Tuning a nanobody against a Bacteroides caccae DUF4248 protein

The target is a DUF4248 domain-containing protein from Bacteroides caccae, possibly a single domain of it: MKKVKEIDDEDEWSIKGFKSFSIAAVEYFPEYTSTDAAIKRMRHDIENDAQLLADLKPTHYTHKTARLSPKQQCILFTTWGPPEIKLRGHDETPENQK

The starting binder is a nanobody, numbered sequentially along its chain: QVQLVESGGGLVQAGGSLRLSCAASERTFSIAAMGWFRQAPGKEREFVAAINPYGNRTDYADSVKGRFTISRDNNKNTISLQMNSLKPEDTAVYYCAALTAYEGGGQVILKIHWGQGTQVTVSS

Computed backbone of the complex, before any changes:
Amino acid sequence: MKKVKEIDDEDEWSIKGFKSFSIAAVEYFPEYTSTDAAIKRMRHDIENDAQLLADLKPTHYTHKTARLSPKQQCILFTTWGPPEIKLRGHDETPENQK
Amino acid sequence: QVQLVESGGGLVQAGGSLRLSCAASERTFSIAAMGWFRQAPGKEREFVAAINPYGNRTDYADSVKGRFTISRDNNKNTISLQMNSLKPEDTAVYYCAALTAYEGGGQVILKIHWGQGTQVTVSS
């Protein structure tokens, strides 16, 4: 379950460079202990969300995408909120803007 | 640069309704999402609702699902929050928020901009 944190000194985020799809998947879906399971879940959620998939189409996202460009990361951030890389535990989730 | 102006707050009896509005000064695709947060005295600011730039994706806090509806106007720079079946626990300052995405220098900067807030008071 995603939860919104109070972010007084973190109302700004910077996305630089490419990120591995597998790393993003584990960050967005930390309930999975298998990286392969997290990857499959992330691809499923992207590809079964017609609007998200349409937003990603100009970025050349495919089922085989192994790295996320800064633009792709931004689209996911605006759709799912921040990934768990800022969390201080398993019970914290990305910003709730889905 | 992005300025947010809320309106529509006030005093209402429990079970009643209010409609909040928020207008953003910027009308560009740099606004990636808009939404509402609220803060009651002595509590942390909490998420209420969000909507994407095109109005076809919404999200709600569990405490308001089924009672509150977020919407966005045709020009994409004004959002509304229809609040029905109001409870005293909904009493708070309601803040409009906008998430902007700025590209430059090989990076994307995401930033939340806040309005000044509008008071909603629900009396029993």
């Amino acid at each position: 379950m995603k939860k919104v944190k109070e972010i007084d000194d973190e109302d700004e985020w910077s996305i630089k460079g490419f990120k591995s799809f597998s790393i993003a998947a584990v960050e967005y879906f930390p309930e999975y202990t298998s990286t392969d399971a997290a990857i499959k879940r992330m691809r499923h959620d992207i590809e079964n969300d017609a609007q998200l998939l349409a937003d990603l189409k100009p970025t050349h996202y495919t089922h085989k995408t192994a790295r996320l460009s800064p633009k792709q990361q931004c689209i996911l951030f605006t759709t799912w909120g921040p990934p768990e890389i800022k969390l201080r535990g398993h019970d914290e989730t990305p910003e709730n803007q889905k | 640069q992005v300025q947010l102006v809320e309106s529509g707050g006030g005093l209402v009896q429990a079970g009643g309704s209010l409609r909040l509005s928020c207008a953003a000064s910027e009308r560009t695709f740099s606004i990636a999402a808009m939404g509402w947060f609220r803060q009651a005295p002595g509590k942390e600011r909490e998420f209420v609702a969000a909507i994407n730039p095109y109005g076809n994706r919404t999200d709600y806090a569990d405490s308001v699902k089924g009672r509150f509806t977020i919407s966005r106007d045709n020009n994409k720079n004004t959002i509304s929050l229809q609040m029905n079946s109001l409870k005293p626990e909904d009493t708070a300052v309601y803040y409009c928020a906008a998430l902007t995405a700025y590209e430059g220098g090989g990076q994307v900067i995401l930033k939340i901009h806040w309005g000044q807030g509008t008071q909603v008071t629900v009396s029993s």

Every structure and binding effect described here is predicted by computation, not measured.

What happens when the binder takes D59->N + I109->A + L110->F? D59, in CDR2, has no steady partner. In CDR3, I109 rests against the target's E12 and S14, while L110 pairs its backbone with W13 and touches W13, I15 and F77.

Prediction: The modelled interface deteriorates, and the variant has no reliable placement. Alanine may give up useful contact with the target's strand, but the three swaps cannot be judged separately. The starting design remains the parent, the best so far, on which each step builds.

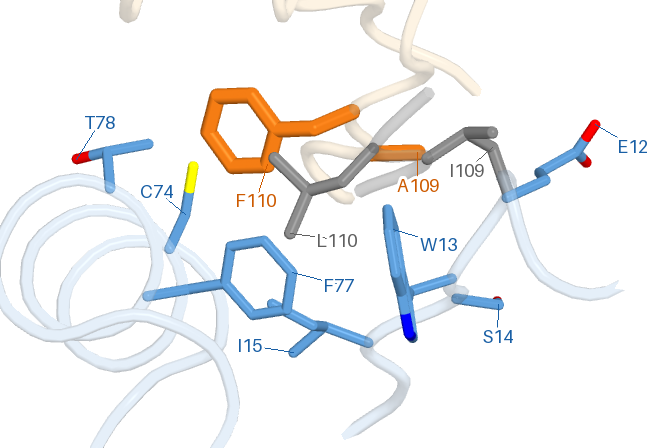
L110->F and I109->A laid onto the parent's pose near target E12, W13, I15 and F77, with old side chains gray, new ones orange and target residues blue. Only one of the repeated predictions is pictured each time, with dashes for its possible hydrogen bonds; the discussion ignores those that don't recur across predictions.

How does I112->L fare alone? This CDR3 isoleucine makes a backbone hydrogen bond with the target's D11 and leans on W13.

Prediction: The modelled interface is about as good as before. Leucine keeps both interactions and adds contact with D11, while the binder's framework F37 loses the target's V4. Either greasy side chain seems to suit W13. The swap is not kept.

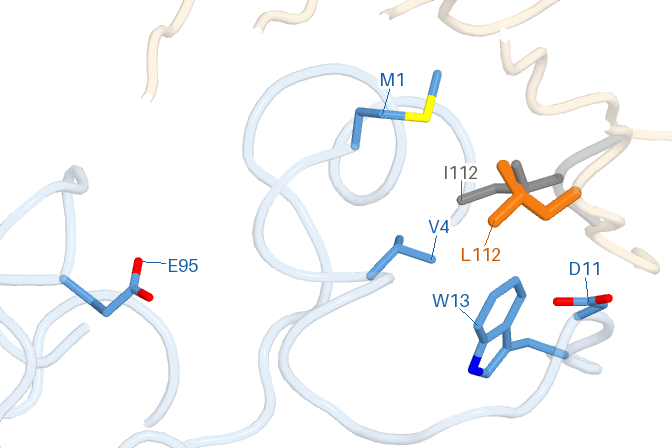
I112->L beside target D11 and W13.

What about G106->V + L110->G + I112->R, all in CDR3? G106 only grazes the target's I15, K16, G17 and P70. L110 touches W13, I15 and F77, and I112 sits by D11 and W13.

Prediction: The combination is predicted to impair binding and is dropped. No dependable pose emerges. Replacing two hydrophobic side chains with glycine and a charge plausibly leaves W13 poorly covered.

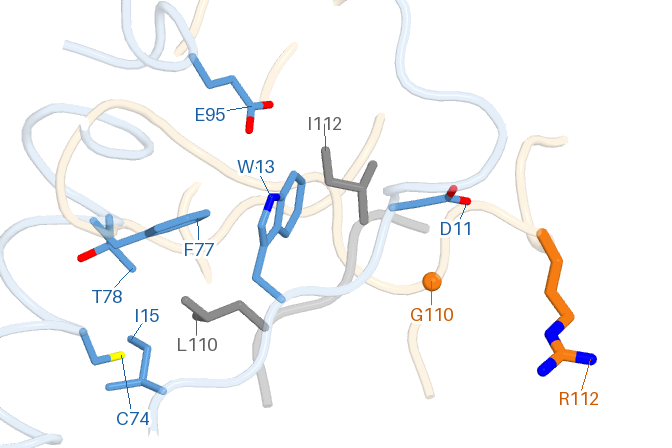
L110->G and I112->R overlaid on the parent's pose near target D11, W13, I15 and F77.

What does L99->D do? L99, near the start of CDR3, lies against F77 and T78 on a target helix.

Prediction: The modelled interface deteriorates, with no trustworthy pose, so leucine stays. The likely reason is that aspartate must shed water to approach F77, and the ring offers its charge nothing in return.

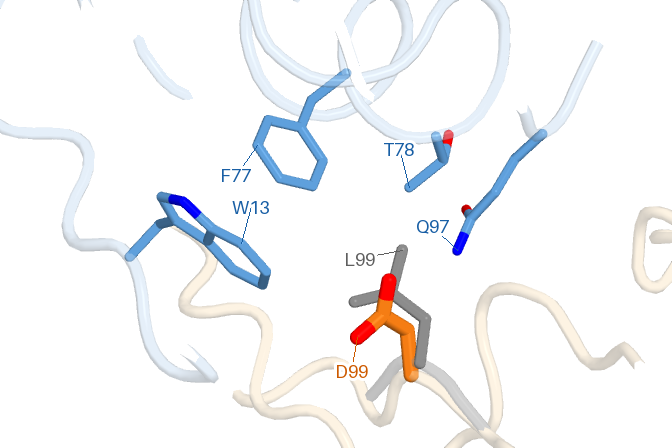
L99->D overlaid on the parent's pose by target F77 and T78.

Where does R57->S + Q107->P + K111->R lead? R57, in CDR2, forms a salt bridge with the target's D49. In CDR3, Q107 hydrogen-bonds to S14 and touches K16, and K111 brushes D11 and E12.

Prediction: Predicted binding is essentially unchanged, although the pose shifts. S57 has no steady partner and P107 just skims the target's I15, but R111 forms a salt bridge with E12, and the binder's A33 gains a backbone bond to T78. Gains and losses may cancel. The parent stays.

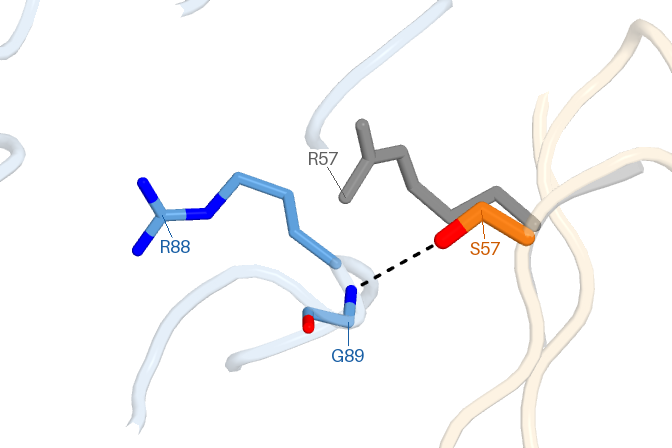
R57->S near target R88 and G89, with the old binder laid onto the new pose.

What comes of A32->D + D59->S + L99->V? A32, in CDR1, touches the target's T78, D59 has no regular contact, and L99 covers F77 and T78.

Prediction: These swaps are predicted to impair binding, and no convincing complex forms. A charge beside T78 or a shorter reach toward F77 could be responsible. None is carried forward.

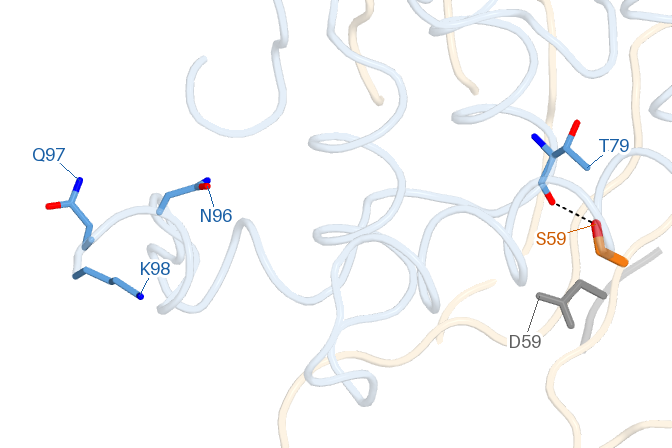
D59->S with target T79, N96, Q97 and K98.

How does the binder respond to R57->W + V108->E + L110->P? R57 pairs with the target's D49. V108 bonds to the backbone of I15 and nestles among I15, P70 and C74, while L110 bonds to the backbone of W13.

Prediction: The modelled interface deteriorates, leaving the pose uncertain and the parent in place. Proline lacks the amide hydrogen used in strand pairing, and glutamate brings charge to a nonpolar patch. Either could hurt, as could losing the salt bridge.

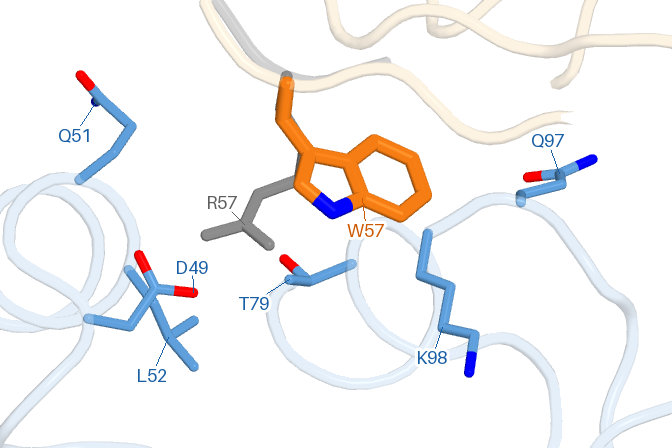
R57->W overlaid on the parent's pose near target D49, Q51, L52 and T79.

And P53->A + L110->P + I112->L? P53, in CDR2, makes no steady contact, whereas L110 and I112 pair with the target's backbone at W13 and D11.

Prediction: This set is predicted to impair binding and is discarded, again without a reliable pose. I112->L was harmless alone, so suspicion falls on proline interrupting the strand pairing, though P53->A is not cleared.

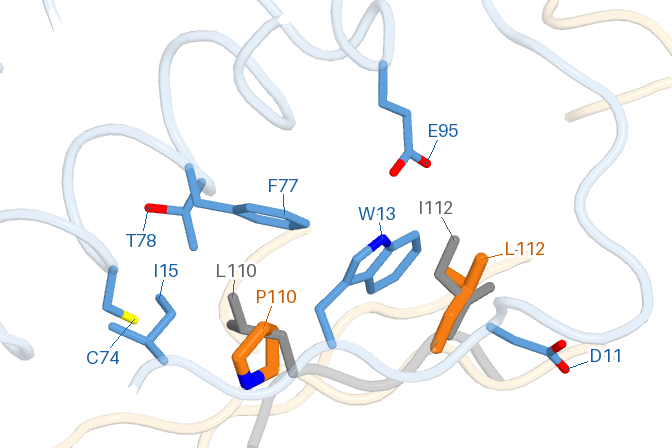
L110->P and I112->L overlaid on the parent's pose near target D11, W13 and F77.

What follows from L99->F + Y102->N + V108->A in CDR3? L99 touches the target's F77 and T78, Y102 has no steady partner, and V108 meets I15, P70 and C74.

Prediction: The modelled interface improves greatly, and this becomes the parent. The pose shifts, with F99 spanning the target's F77, G81, P82 and I85. A108 keeps its backbone bond to I15, and N102 remains unengaged. The binder's A33 now bonds to the backbone of T78, its F47 reaches I85 and its A50 reaches L87. A larger ring at 99 and less bulk at 108 may let the nanobody settle across more of the target, but no single swap can claim the gain.

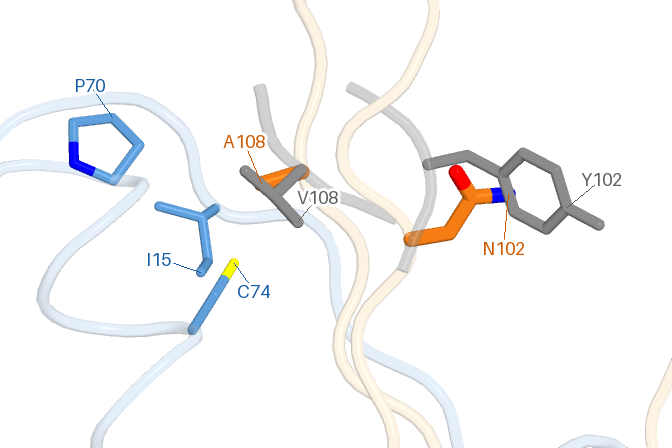
V108->A and Y102->N with target I15, P70 and C74.

What is the effect of F99->H? The phenylalanine lies across the target's F77, G81, P82 and I85.

Prediction: Histidine is predicted to impair binding, so F99 stays. The new ring still meets F77, G81 and P82 but misses I85. It is smaller and more polar, probably a poorer match for this hydrophobic surface.

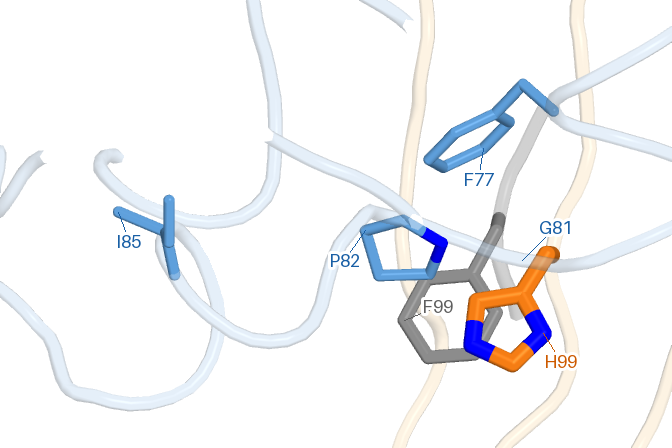
F99->H among target F77, G81, P82 and I85.

How does Y54->L + N102->Q + L110->M turn out? Y54, in CDR2, touches the target's Q51, L52 and T79 and hydrogen-bonds to D55. N102 has no steady contact, and L110 sits among W13, I15, C74 and F77.

Prediction: The modelled interface improves, and all three swaps enter the parent. L54 keeps only Q51, Q102 grazes C74, and M110 trades C74 for Q73. The binder's G106 gains a backbone bond to the target's G17, while its E103 loses a salt bridge with K71. Flexible methionine might help the strands pair further along, though the cause is not isolated.

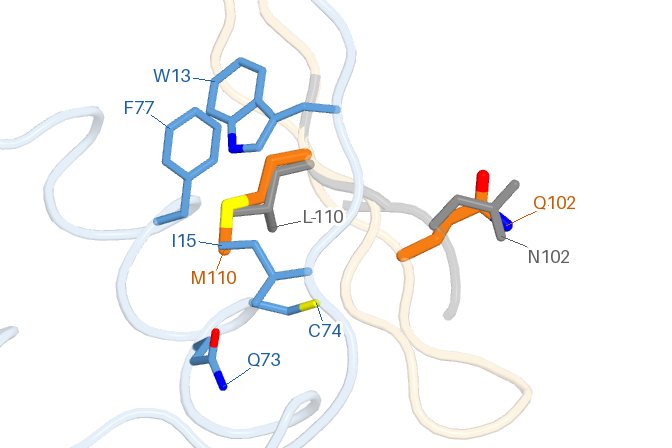
L110->M and N102->Q near target W13, I15, Q73, C74 and F77.

What happens with R57->S + Q107->M + I112->N? R57 bridges to the target's D49 and lies along L87, R88 and G89. Q107 hydrogen-bonds to S14 and touches K16, and I112 rests on W13.

Prediction: The modelled interface deteriorates sharply, with no credible pose, and the set is rejected. Changes at 57 and 107 were tolerated together earlier, which makes a polar asparagine against W13 a suspect. That was a different parent, however, and K111->R may have compensated.

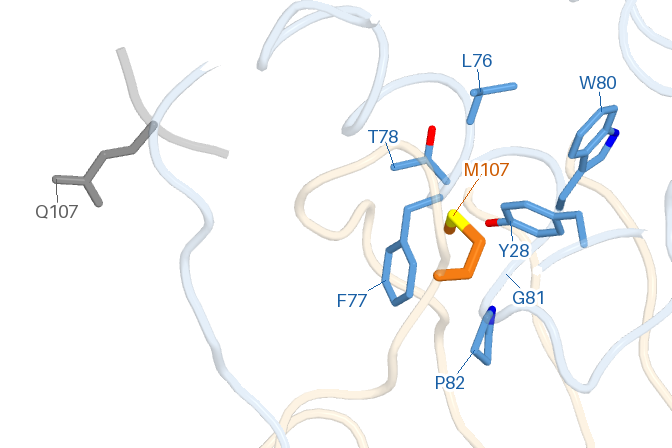
Q107->M overlaid on the parent's pose, with target Y28, F77, W80 and P82 drawn.

What does A101->I do by itself? This CDR3 alanine touches C74 and F77 on the target's helix.

Prediction: The swap is predicted to impair binding severely and is not kept. Isoleucine touches the same residues, but the binder's A33 loses its backbone bond to T78, F99 leaves G81 and E103 leaves P70, despite regaining its K71 salt bridge. The branched side chain probably acts as a wedge in a tight space.

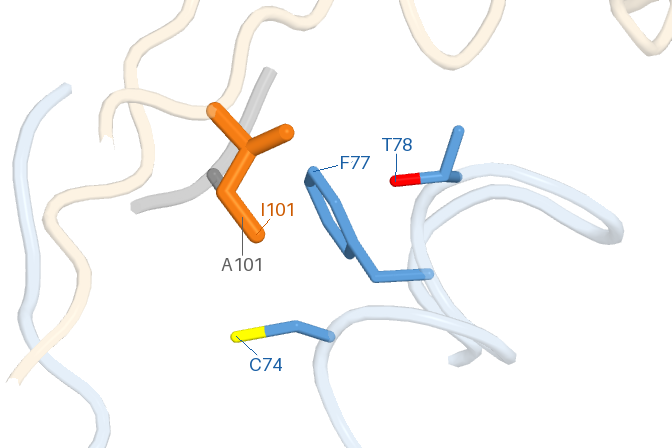
A101->I against target C74, F77 and T78.

How about Q102->R? The CDR3 glutamine makes only glancing contact with the target's C74.

Prediction: Arginine is predicted to improve binding and joins the parent. It forms a salt bridge with the target's E12, while the binder's M110 loses touch with Q73. A long, positive side chain apparently reaches an acidic partner that tyrosine, asparagine and glutamine left unused.

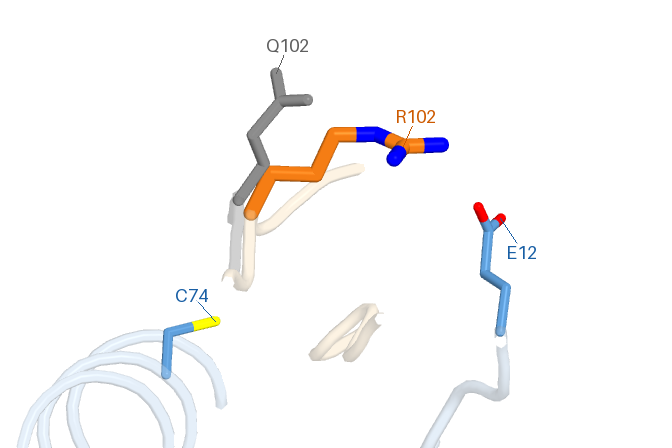
Q102->R with target E12 and C74.

Where does T58->R + R102->N + E103->L take the design? T58, in CDR2, brushes the target's K86 and L87. R102 pairs with E12, and E103 lies against P70 and K71.

Prediction: The modelled interface deteriorates, so the parent stands. R58 finds no steady partner, N102 gives up the salt bridge, and L103 keeps the old neighbours. The pose shifts, moving the binder's R57 from D49 to D45 and close to the like-charged R41. Losing the E12 bridge likely contributes, given the previous step.

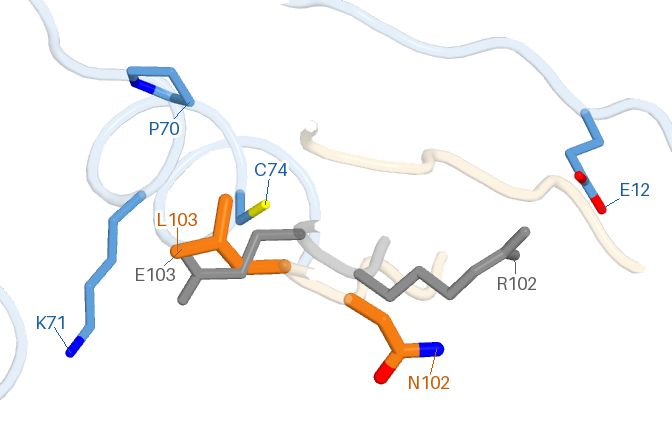
E103->L and R102->N near target E12, P70, K71 and C74.

What about A32->S + A33->S + F99->W? In CDR1, A32 skims the target's T78 and A33 bonds to its backbone. F99 covers F77, G81, P82 and I85.

Prediction: The trio is predicted to impair binding and is left behind. W99 keeps the same partners and S33 even adds a hydrogen bond to the backbone of T78, so the contacts do not explain the decline.

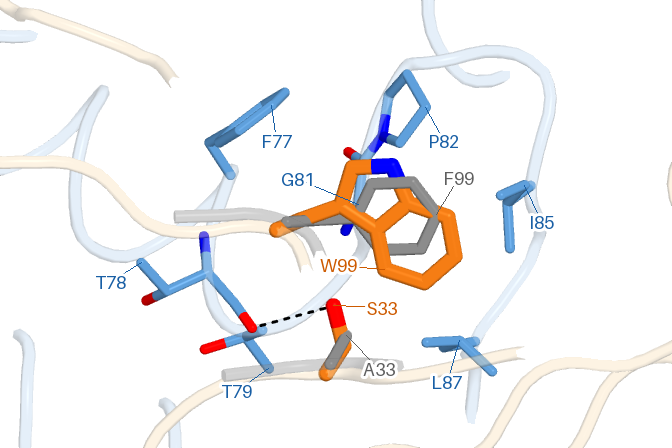
F99->W and A33->S near target F77, T78, P82 and I85.

What results from T58->S + D59->S + Q107->E? T58 lightly touches the target's K86 and L87, and D59 hydrogen-bonds to the backbone of K86. Q107 bonds to S14 and contacts I15 and K16.

Prediction: The modelled interface holds roughly level, and the parent is retained. S59 bonds to the backbone of I85 instead and E107 keeps the S14 bond, while the binder's R57 loses its D49 bridge. These positions seem to accept other polar side chains.

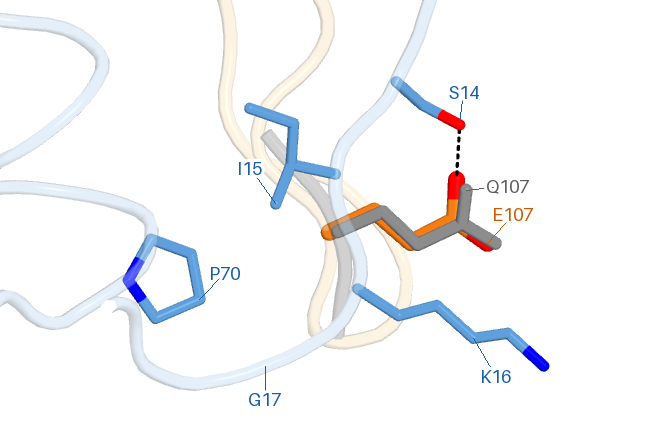
Q107->E beside target S14, I15 and K16.

How does A101->Y + Q107->Y + A108->V fare? A101 touches the target's C74, and Q107 hydrogen-bonds to S14. A108 pairs with the backbone of I15 and sits against P70 and Q73.

Prediction: The modelled interface deteriorates badly, and the swaps are dropped. Y101 and V108 both reach F77, Y107 lacks the S14 bond, and the pose shifts. As with A101->I, the binder's A33 loses its bond to T78, suggesting that bulk at 101 again props the surfaces apart. The other swaps may add to the damage.

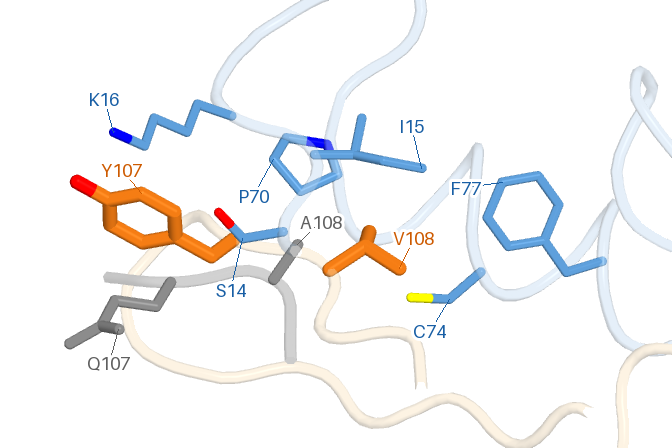
A108->V and Q107->Y near target S14, K16, P70 and C74, with the old binder laid onto the new pose.

What does M110->F do? The methionine pairs with the backbone of the target's W13 and touches W13, I15 and F77.

Prediction: Predicted binding hardly moves, and methionine stays. Phenylalanine keeps these interactions and adds Q73. The site evidently has room for a ring in this parent, so the decline in the first step may reflect the accompanying swaps or the earlier pose.

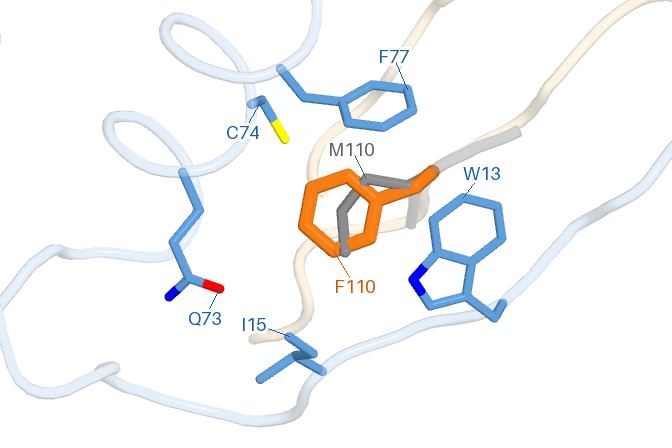
M110->F among target W13, I15, Q73 and F77.

The best design overall carries Y54->L + L99->F + Y102->R + V108->A + L110->M, and its confidently modelled interface is far better than the starting one: QVQLVESGGGLVQAGGSLRLSCAASERTFSIAAMGWFRQAPGKEREFVAAINPLGNRTDYADSVKGRFTISRDNNKNTISLQMNSLKPEDTAVYYCAAFTAREGGGQAIMKIHWGQGTQVTVSS

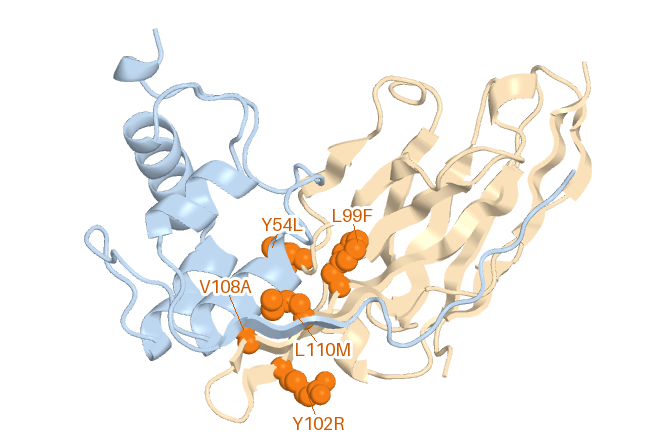
The whole final complex, with the target pale blue, the binder pale orange and side chains that differ from the start as orange spheres.

The predictions favor a CDR3 that runs alongside the target's strand, with the backbones of binder positions 106, 108, 110 and 112 bonded to the target's G17, I15, W13 and D11. They favor a sizeable hydrophobic side chain at 110, against W13, I15 and F77, and isoleucine or leucine at 112. Phenylalanine at 99 suits the patch formed by the target's F77, G81, P82 and I85, and arginine at 102 supplies a salt bridge to E12. Alanine is preferred at 101, close to the helix, and also appears at 108 in the best designs. The binder's A33, F47 and A50 extend the contact to T78, I85 and L87, while 58, 59 and 107 tolerate some polar variation.

The clearest things to avoid, by these predictions, are bulk at binder position 101 and an acidic or polar residue at 99. Proline or glycine at 110 and arginine or asparagine at 112 also look unfavorable, though they appear only in combination with other swaps.